# Reshaping a nanobody against an antitoxin domain

Our target was an antitoxin Xre/MbcA/ParS-like toxin-binding domain-containing protein from Zhongshania, possibly just one domain of it: MTEQELISVAEFCGLDLCEISYTRVINAAYQLMDEDIGATQIWLTTAVSLFNEATPALHAKTKAGVDDVLTLIGRIEHGIFS

Our starting binder was a nanobody of 121 residues: EVQLVESGGGLVQAGGSLRLSCAASGRTSGILVMGWFRQAPGKERTFVARILWIGNKTYYADSVKGRFTISRDNAKNTVYLQMNSLKPEDTAIYYCAAMVSDAERGVVNYWGQGTQVTVSS

The two are predicted to dock like this:
Amino acid sequence: MTEQELISVAEFCGLDLCEISYTRVINAAYQLMDEDIGATQIWLTTAVSLFNEATPALHAKTKAGVDDVLTLIGRIEHGIFS
Amino acid sequence: EVQLVESGGGLVQAGGSLRLSCAASGRTSGILVMGWFRQAPGKERTFVARILWIGNKTYYADSVKGRFTISRDNAKNTVYLQMNSLKPEDTAIYYCAAMVSDAERGVVNYWGQGTQVTVSS
């Protein structure tokens, strides 16, 4: 992911790259979406029932929320249904 | 609660094709991933394919790559498995599965009842 792509996703999602861990969340979602910027933007801004209908981007505005989003991505990527 | 209902199974000659469908109903807004597993007689249930509910990322077992295609229709809450170039070793009960998020229960897996696919030589 280029720096310009990272900035573009962060601006779309309302995330300030000066804050802790936003780069980690964006990069993890980017890898989850198979390096598709449009899908990354959609995923980060689609409400998730696990987060009480907050988007991953909104949920990631706290340190605990960042960990929750990264954990969810890991479960989806390694998602054995057992 | 999410309910999964498979359809499209049946008897087919080797080299033939079938298309399985799985419709999700209930609290479907939390779907993260849907996919297919299969269980041959006397064997363990094994992974076939899965698709993420956002984006275009798909995953396949090596034994089905190039022959099977998973797809989805989010408006219908339905996942499909197009099975081409079928072999007798594809004979199994095919199970639909969904990974679903929920604020109270976390991430929960749901399973359908299965649909029989029989491939004769």
């Amino acid at each position: 992911m280029t720096e310009q792509e990272l900035i573009s996703v962060a601006e779309f999602c309302g995330l300030d790259l000066c804050e802790i861990s936003y780069t980690r969340v964006i990069n993890a979602a980017y890898q989850l979406m198979d390096e598709d910027i449009g899908a990354t933007q959609i995923w980060l801004t689609t409400a998730v029932s696990l987060f009480n209908e907050a988007t991953p981007a909104l949920h990631a505005k706290t340190k605990a929320g960042v960990d929750d989003v990264l954990t969810l991505i890991g479960r989806i990527e390694h998602g054995i249904f057992s | 609660e999410v309910q999964l209902v498979e359809s499209g199974g049946g008897l087919v000659q080797a080299g033939g094709s079938l298309r399985l469908s799985c419709a999700a109903s209930g609290r479907t807004s939390g779907i993260l991933v849907m996919g297919w597993f299969r269980q041959a007689p006397g064997k363990e249930r094994t992974f076939v394919a899965r698709i993420l509910w956002i984006g275009n990322k798909t995953y396949y077992a090596d034994s089905v790559k190039g022959r099977f295609t998973i797809s989805r229709d989010n408006a219908k809450n339905t996942v499909y498995l197009q099975m081409n170039s079928l072999k007798p070793e594809d004979t199994a009960i095919y199970y639909c599965a969904a990974m679903v998020s929920d604020a109270e229960r976390g991430v929960v897996n749901y399973w359908g009842q299965g649909t029989q696919v029989t491939v004769s030589s």

The site was largely hydrophobic. Target helices supplied Leu32, Met33, Ile42, Trp43, Leu72, Arg75 and Ile76, while loops supplied Thr46, Ser49, Leu50, Ile80 and Phe81. Numbering runs sequentially along each chain and follows no antibody scheme.

Every structure here was modelled, and every effect on binding comes from a computed interface score rather than an experiment. Each step mutated the current lead, which at first was the starting nanobody.

## 1. L52R

We began in CDR2, where Leu52 lay against target Leu32 and Ile76. The arginine variant was far inferior by the score, and was dropped.

Arg52 kept both neighbours and hydrogen-bonded to the backbone of target Leu32. Elsewhere, binder Asn109 gained a backbone hydrogen bond to the target and Ser101 lost one. Burying a charge among hydrophobic side chains probably cost more than the new bonds repaid.

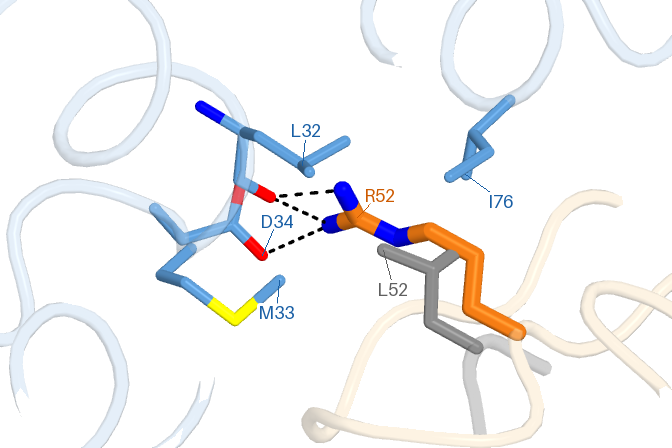
L52R beside target Leu32, Met33, Asp34 and Ile76, with the old side chain gray, the new one orange and target residues blue. Throughout, dashed lines are the polar contacts of just the one model drawn; some don't hold up in repeat predictions, and the text doesn't count them.

## 2. V33F/V107Q

Val33, in CDR1, touched target Ile76 and Phe81. Val107, in CDR3, rested against target Arg75 and hydrogen-bonded to it through its own backbone. By the score, this pair was far inferior to the current lead.

The complex could not be modelled reliably, so there were no new contacts to read. A ring may have crowded position 33, or glutamine may have unsettled CDR3.

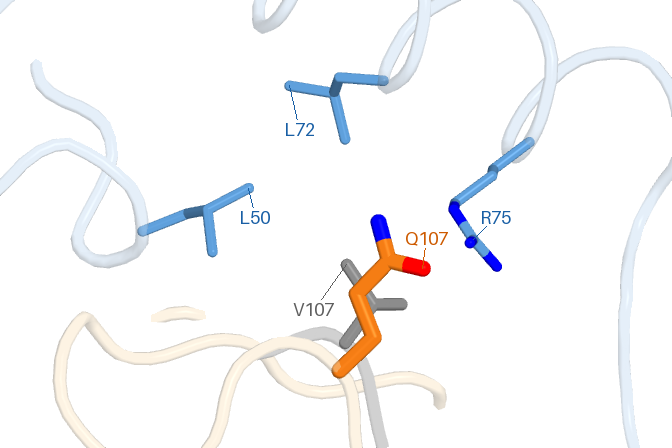
V107Q with target Leu50, Leu72 and Arg75.

## 3. I54F

Ile54, in CDR2, met target Trp43 and Thr46. Phenylalanine proved inferior by the score.

The ring kept those contacts and added target Met33. Over in CDR3, however, Met99 left target Ile76, and Ser101 lost its hydrogen bond to the Leu50 backbone. Extra bulk here seems to have disturbed the fit elsewhere.

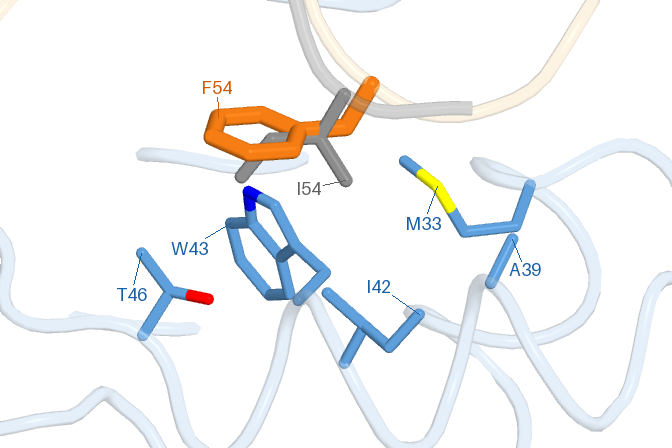
I54F among target Met33, Ala39, Ile42, Trp43 and Thr46.

## 4. K57L/S101L

Lys57, in CDR2, hydrogen-bonded to the backbone of target Gln31. Ser101, in CDR3, did the same with target Leu50 and also leaned against it. The score judged the double mutant far inferior.

Leu57 met target Met33, Leu101 met Leu50 and Arg75, and the whole nanobody shifted. Binder Leu32 and Ile54 found additional partners, but Met99 left target Arg75, and Ala103 lost its backbone bond to Ser49. The exchanged polar side chains may have helped hold the binder in register.

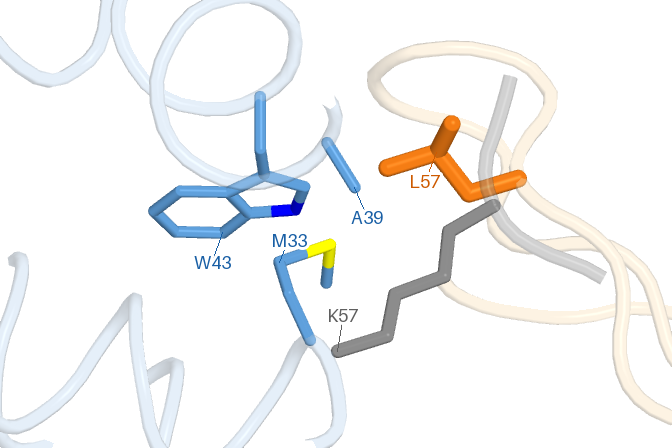
K57L near target Met33, Ala39 and Trp43, with the old binder superimposed on the new pose.

## 5. L32I/L52F

The binder's own Leu32, in CDR1, touched target Ile76, while Leu52 touched target Leu32 and Ile76. Together these mutations were inferior by the score, and the current lead stayed.

Ile32 still met Ile76, and Phe52 added target Met33 to its neighbours. The contacts alone did not explain the decline.

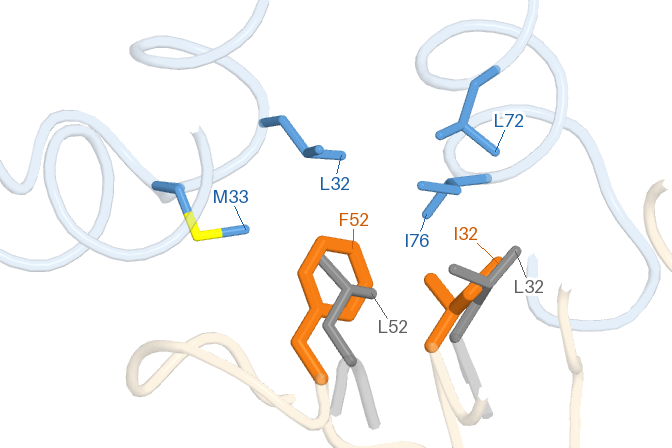
L52F and L32I with target Leu32, Met33, Leu72 and Ile76.

## 6. L52F

Now Leu52, beside target Leu32 and Ile76, was changed alone. The result was about level by the score, and was not kept.

Phe52 again reached target Met33, and Lys57 picked up Ala39, but Ala103 lost its backbone bond to Ser49. Gains and losses may have cancelled. Since the ring was tolerated alone, the previous decline likely came from L32I, by itself or in combination.

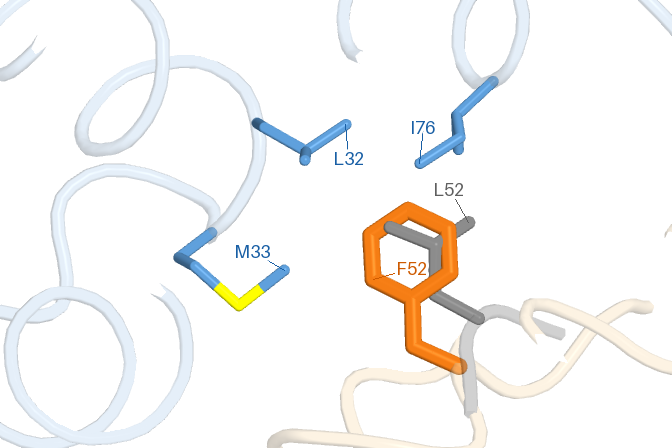
L52F with target Leu32, Met33 and Ile76.

## 7. G30L/I54Y

Gly30, in CDR1, just brushed target Ser49, and Ile54 sat against Trp43 and Thr46. This variant came out far inferior by the score.

Leu30 made firmer contact with Ser49, and binder Tyr59 reached target Glu77. But Tyr54 abandoned its patch and only grazed Met33, while Ser101 again lost its hydrogen bond. A ring at 54 was once more a suspect, although Leu30 could have shared the blame.

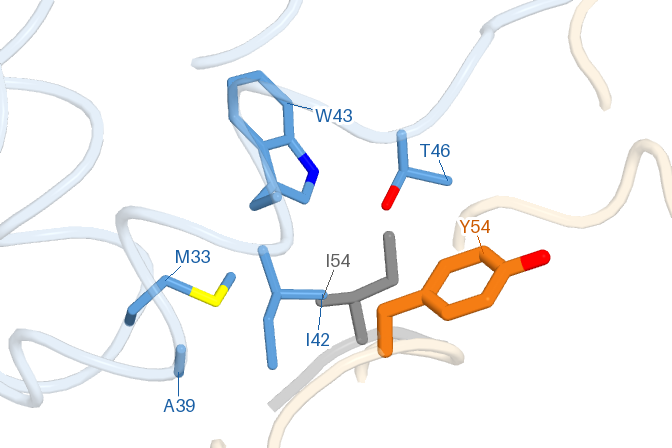
I54Y with target Met33, Ala39, Ile42, Trp43 and Thr46.

## 8. L52I

We returned to Leu52 and its target neighbours, Leu32 and Ile76. Isoleucine was superior by the score, and this design became the current lead.

Ile52 held both contacts and added target Met33. Phenylalanine had reached Met33 too, without benefit, so shape probably mattered. Isoleucine branches closer to the backbone than leucine, and may have filled the hollow better with no added bulk.

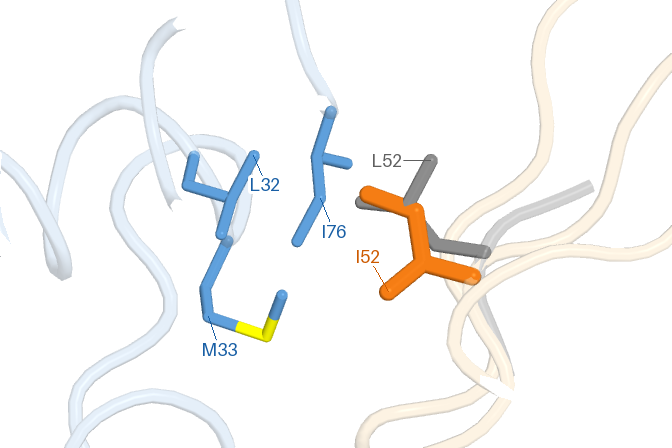
L52I with target Leu32, Met33 and Ile76.

## 9. V107L

In the current lead, CDR3's Val107 touched target Leu50 and Arg75. Lengthening it to leucine gave a design inferior by the score.

Leu107 additionally reached target Leu72, and binder Arg50 gained a hydrogen bond to the Ile76 backbone. Those gains left the result unexplained, though compact valine may simply have suited the loop better.

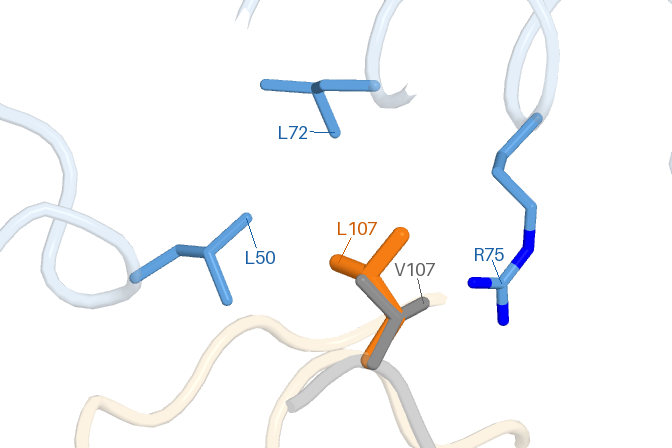
V107L with target Leu50, Leu72 and Arg75.

## 10. I54V/A103V

Ile54 now contacted target Ile42, Trp43 and Thr46. Ala103, in CDR3, formed a backbone-to-backbone hydrogen bond with target Ser49. The score rated the pair superior, and both mutations joined the current lead.

Val54 kept the same partners with a smaller side chain. Val103 lost the hydrogen bond and only skimmed Ser49 and Leu50. Trimming position 54 may have eased a tight fit, but neither mutation was tested alone, so neither could claim the credit.

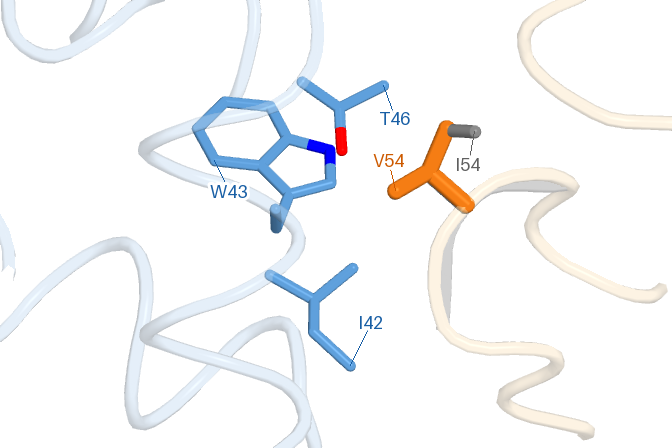
I54V with target Ile42, Trp43 and Thr46.

## 11. G30N/I52E

Gly30 lay at the fringe of target Ser49, and Ile52 nestled among target Leu32, Met33 and Ile76. The outcome was far inferior by the score.

Asn30 rested against Ser49, while Glu52 retained only Met33. Asn30 may have contributed, but the echo of the arginine result suggested that this hydrophobic hollow disfavored a charge of either sign.

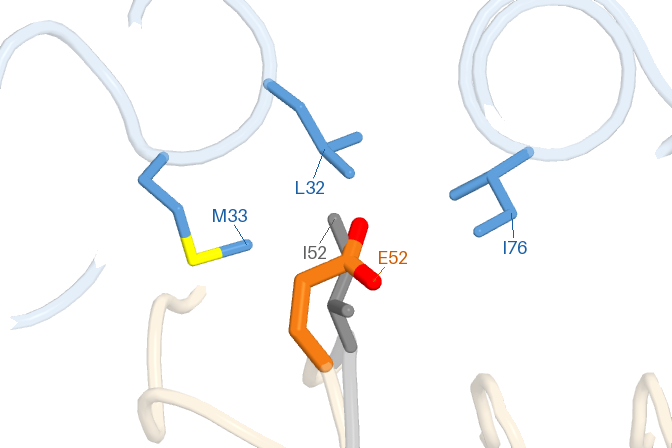
I52E with target Leu32, Met33 and Ile76.

## 12. S29V/G35S

Both of these CDR1 residues made only glancing contact, Ser29 with target Ser49 and Gly35 with Phe81. By the score, the variant was far inferior.

Val29 remained marginal, and Ser35 grazed target Ile80. Met99 gained Gly79 and Ile80, but binder Val33 and Arg50 both lost Phe81, and Lys57 lost Asp34. Even a small side chain at 35 may have intruded on the space around the target's ring.

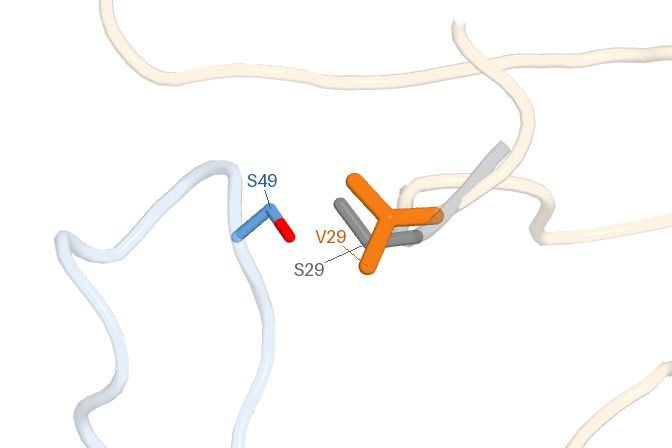
S29V beside target Ser49.

## 13. R50D/A97G

Arg50, in CDR2, and Ala97, in CDR3, both bordered target Phe81. Shortening the two was inferior by the score.

Neither replacement kept a stable contact with the target. Binder Val33 and Met99 also lost Phe81, and Lys57 lost Asp34, although Tyr59 gained a hydrogen bond to the target's Leu32 backbone. The pair probably stripped away part of the wall enclosing Phe81.

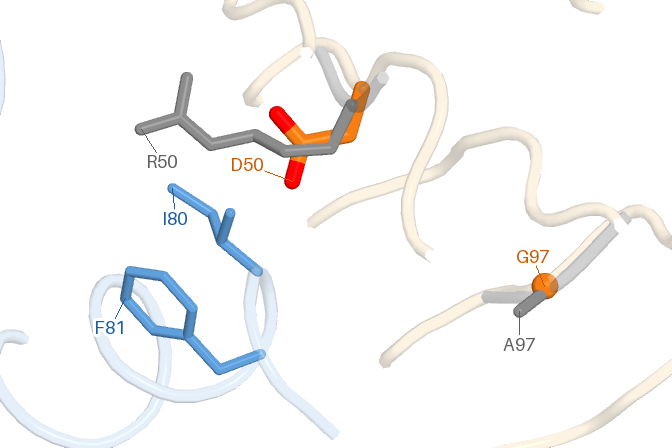
A97G and R50D with target Ile80 and Phe81.

## 14. G35M

Here Gly35, at the edge of target Phe81, was mutated alone. Methionine left the design far inferior by the score.

Met35 pressed against target Ile80, and Arg50 hydrogen-bonded to the Ile76 backbone. Yet Val33 and Arg50 again lost Phe81, and Lys57 again lost Asp34. Seeing the same losses with serine and methionine suggested that glycine's value was the room it left.

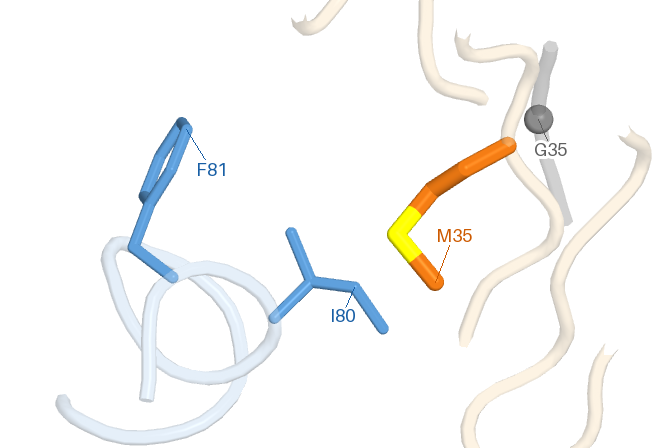
G35M with target Ile80 and Phe81.

## 15. G30S

Gly30 still made only faint contact with target Ser49. Serine was essentially equivalent by the score, so glycine stayed.

Ser30 formed a hydrogen bond with Ser49. At the rim of an interface, such a bond may merely replace one with water.

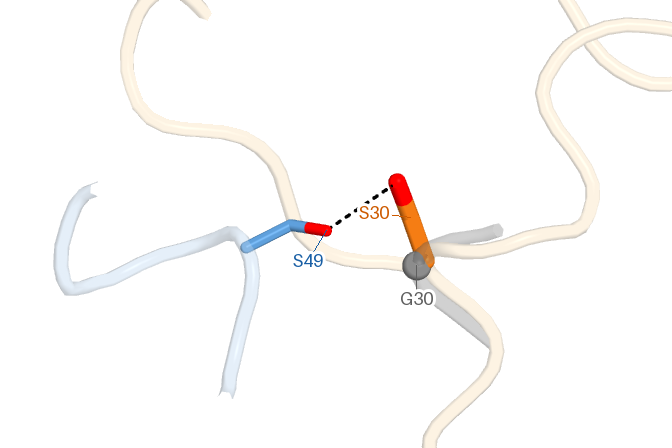
G30S beside target Ser49.

## 16. V54L/N109D

Val54 sat against target Ile42, Trp43 and Thr46, and CDR3's Asn109 against Ile80. The score placed this pair as far inferior to the current lead.

Leu54 kept only Thr46, Asp109 stayed on Ile80, and Lys57 traded target Asp34 for Ala39. Leucine's shape may have fitted the patch poorly, and a charge beside Ile80 may have added to the cost.

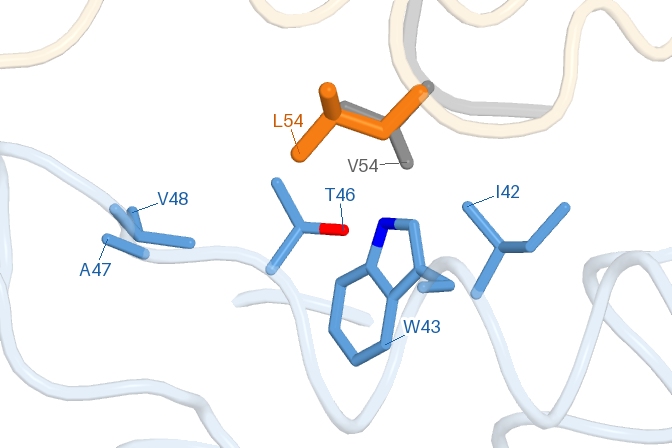
V54L with target Ile42, Trp43, Thr46, Ala47 and Val48.

## 17. S101Y

Ser101, in CDR3, rested against target Leu50. With tyrosine there, the design was far inferior by the score.

Tyr101 touched both Ser49 and Leu50, so lost contacts did not explain it. Leucine here had also belonged to a poor variant, hinting that there was little room against this target loop.

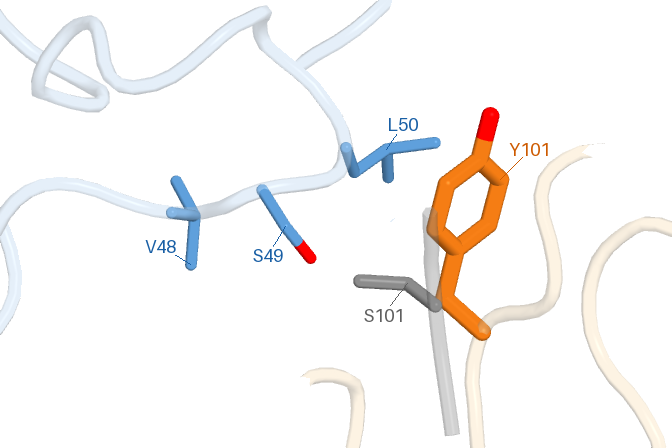
S101Y with target Val48, Ser49 and Leu50.

## What this target wants from a binder

The best design overall carried L52I/I54V/A103V. It was far superior to the start by the score, and its interface was predicted with confidence.

Final sequence: EVQLVESGGGLVQAGGSLRLSCAASGRTSGILVMGWFRQAPGKERTFVARIIWVGNKTYYADSVKGRFTISRDNAKNTVYLQMNSLKPEDTAIYYCAAMVSDVERGVVNYWGQGTQVTVSS

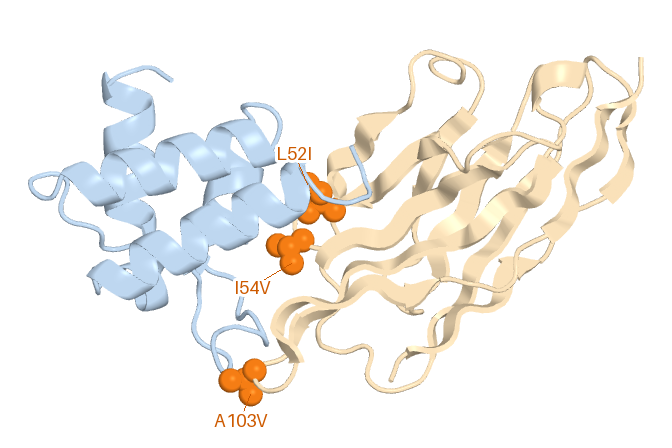
The whole final complex, with the target pale blue, the binder pale orange and the side chains that differ from the start as orange spheres.

The predictions favored a close enclosure for the target's Ile80 and Phe81. Binder Val33, Phe37, Phe47, Arg50, Ala97 and Met99 surrounded Phe81, while Phe37, Asn109 and Trp111 met Ile80. Glycine at 35 appeared to leave the necessary space.

In CDR2, they favored compact, branched hydrophobic side chains: isoleucine at 52 against target Leu32, Met33 and Ile76, and valine or isoleucine at 54 against Ile42, Trp43 and Thr46. Lys57 ended in a modelled salt bridge with target Asp36. Elsewhere, they favored keeping binder Leu32 near target Leu72, a small Ser101 against Leu50, and Val107 against Arg75.

They disfavored charge at 52, rings at 54, side chains at 35, bulk at 101 and shortening the residues around Phe81. Additional contacts often brought no gain in predicted binding; what this surface seemed to reward was a close fit that left the neighbouring contacts in place.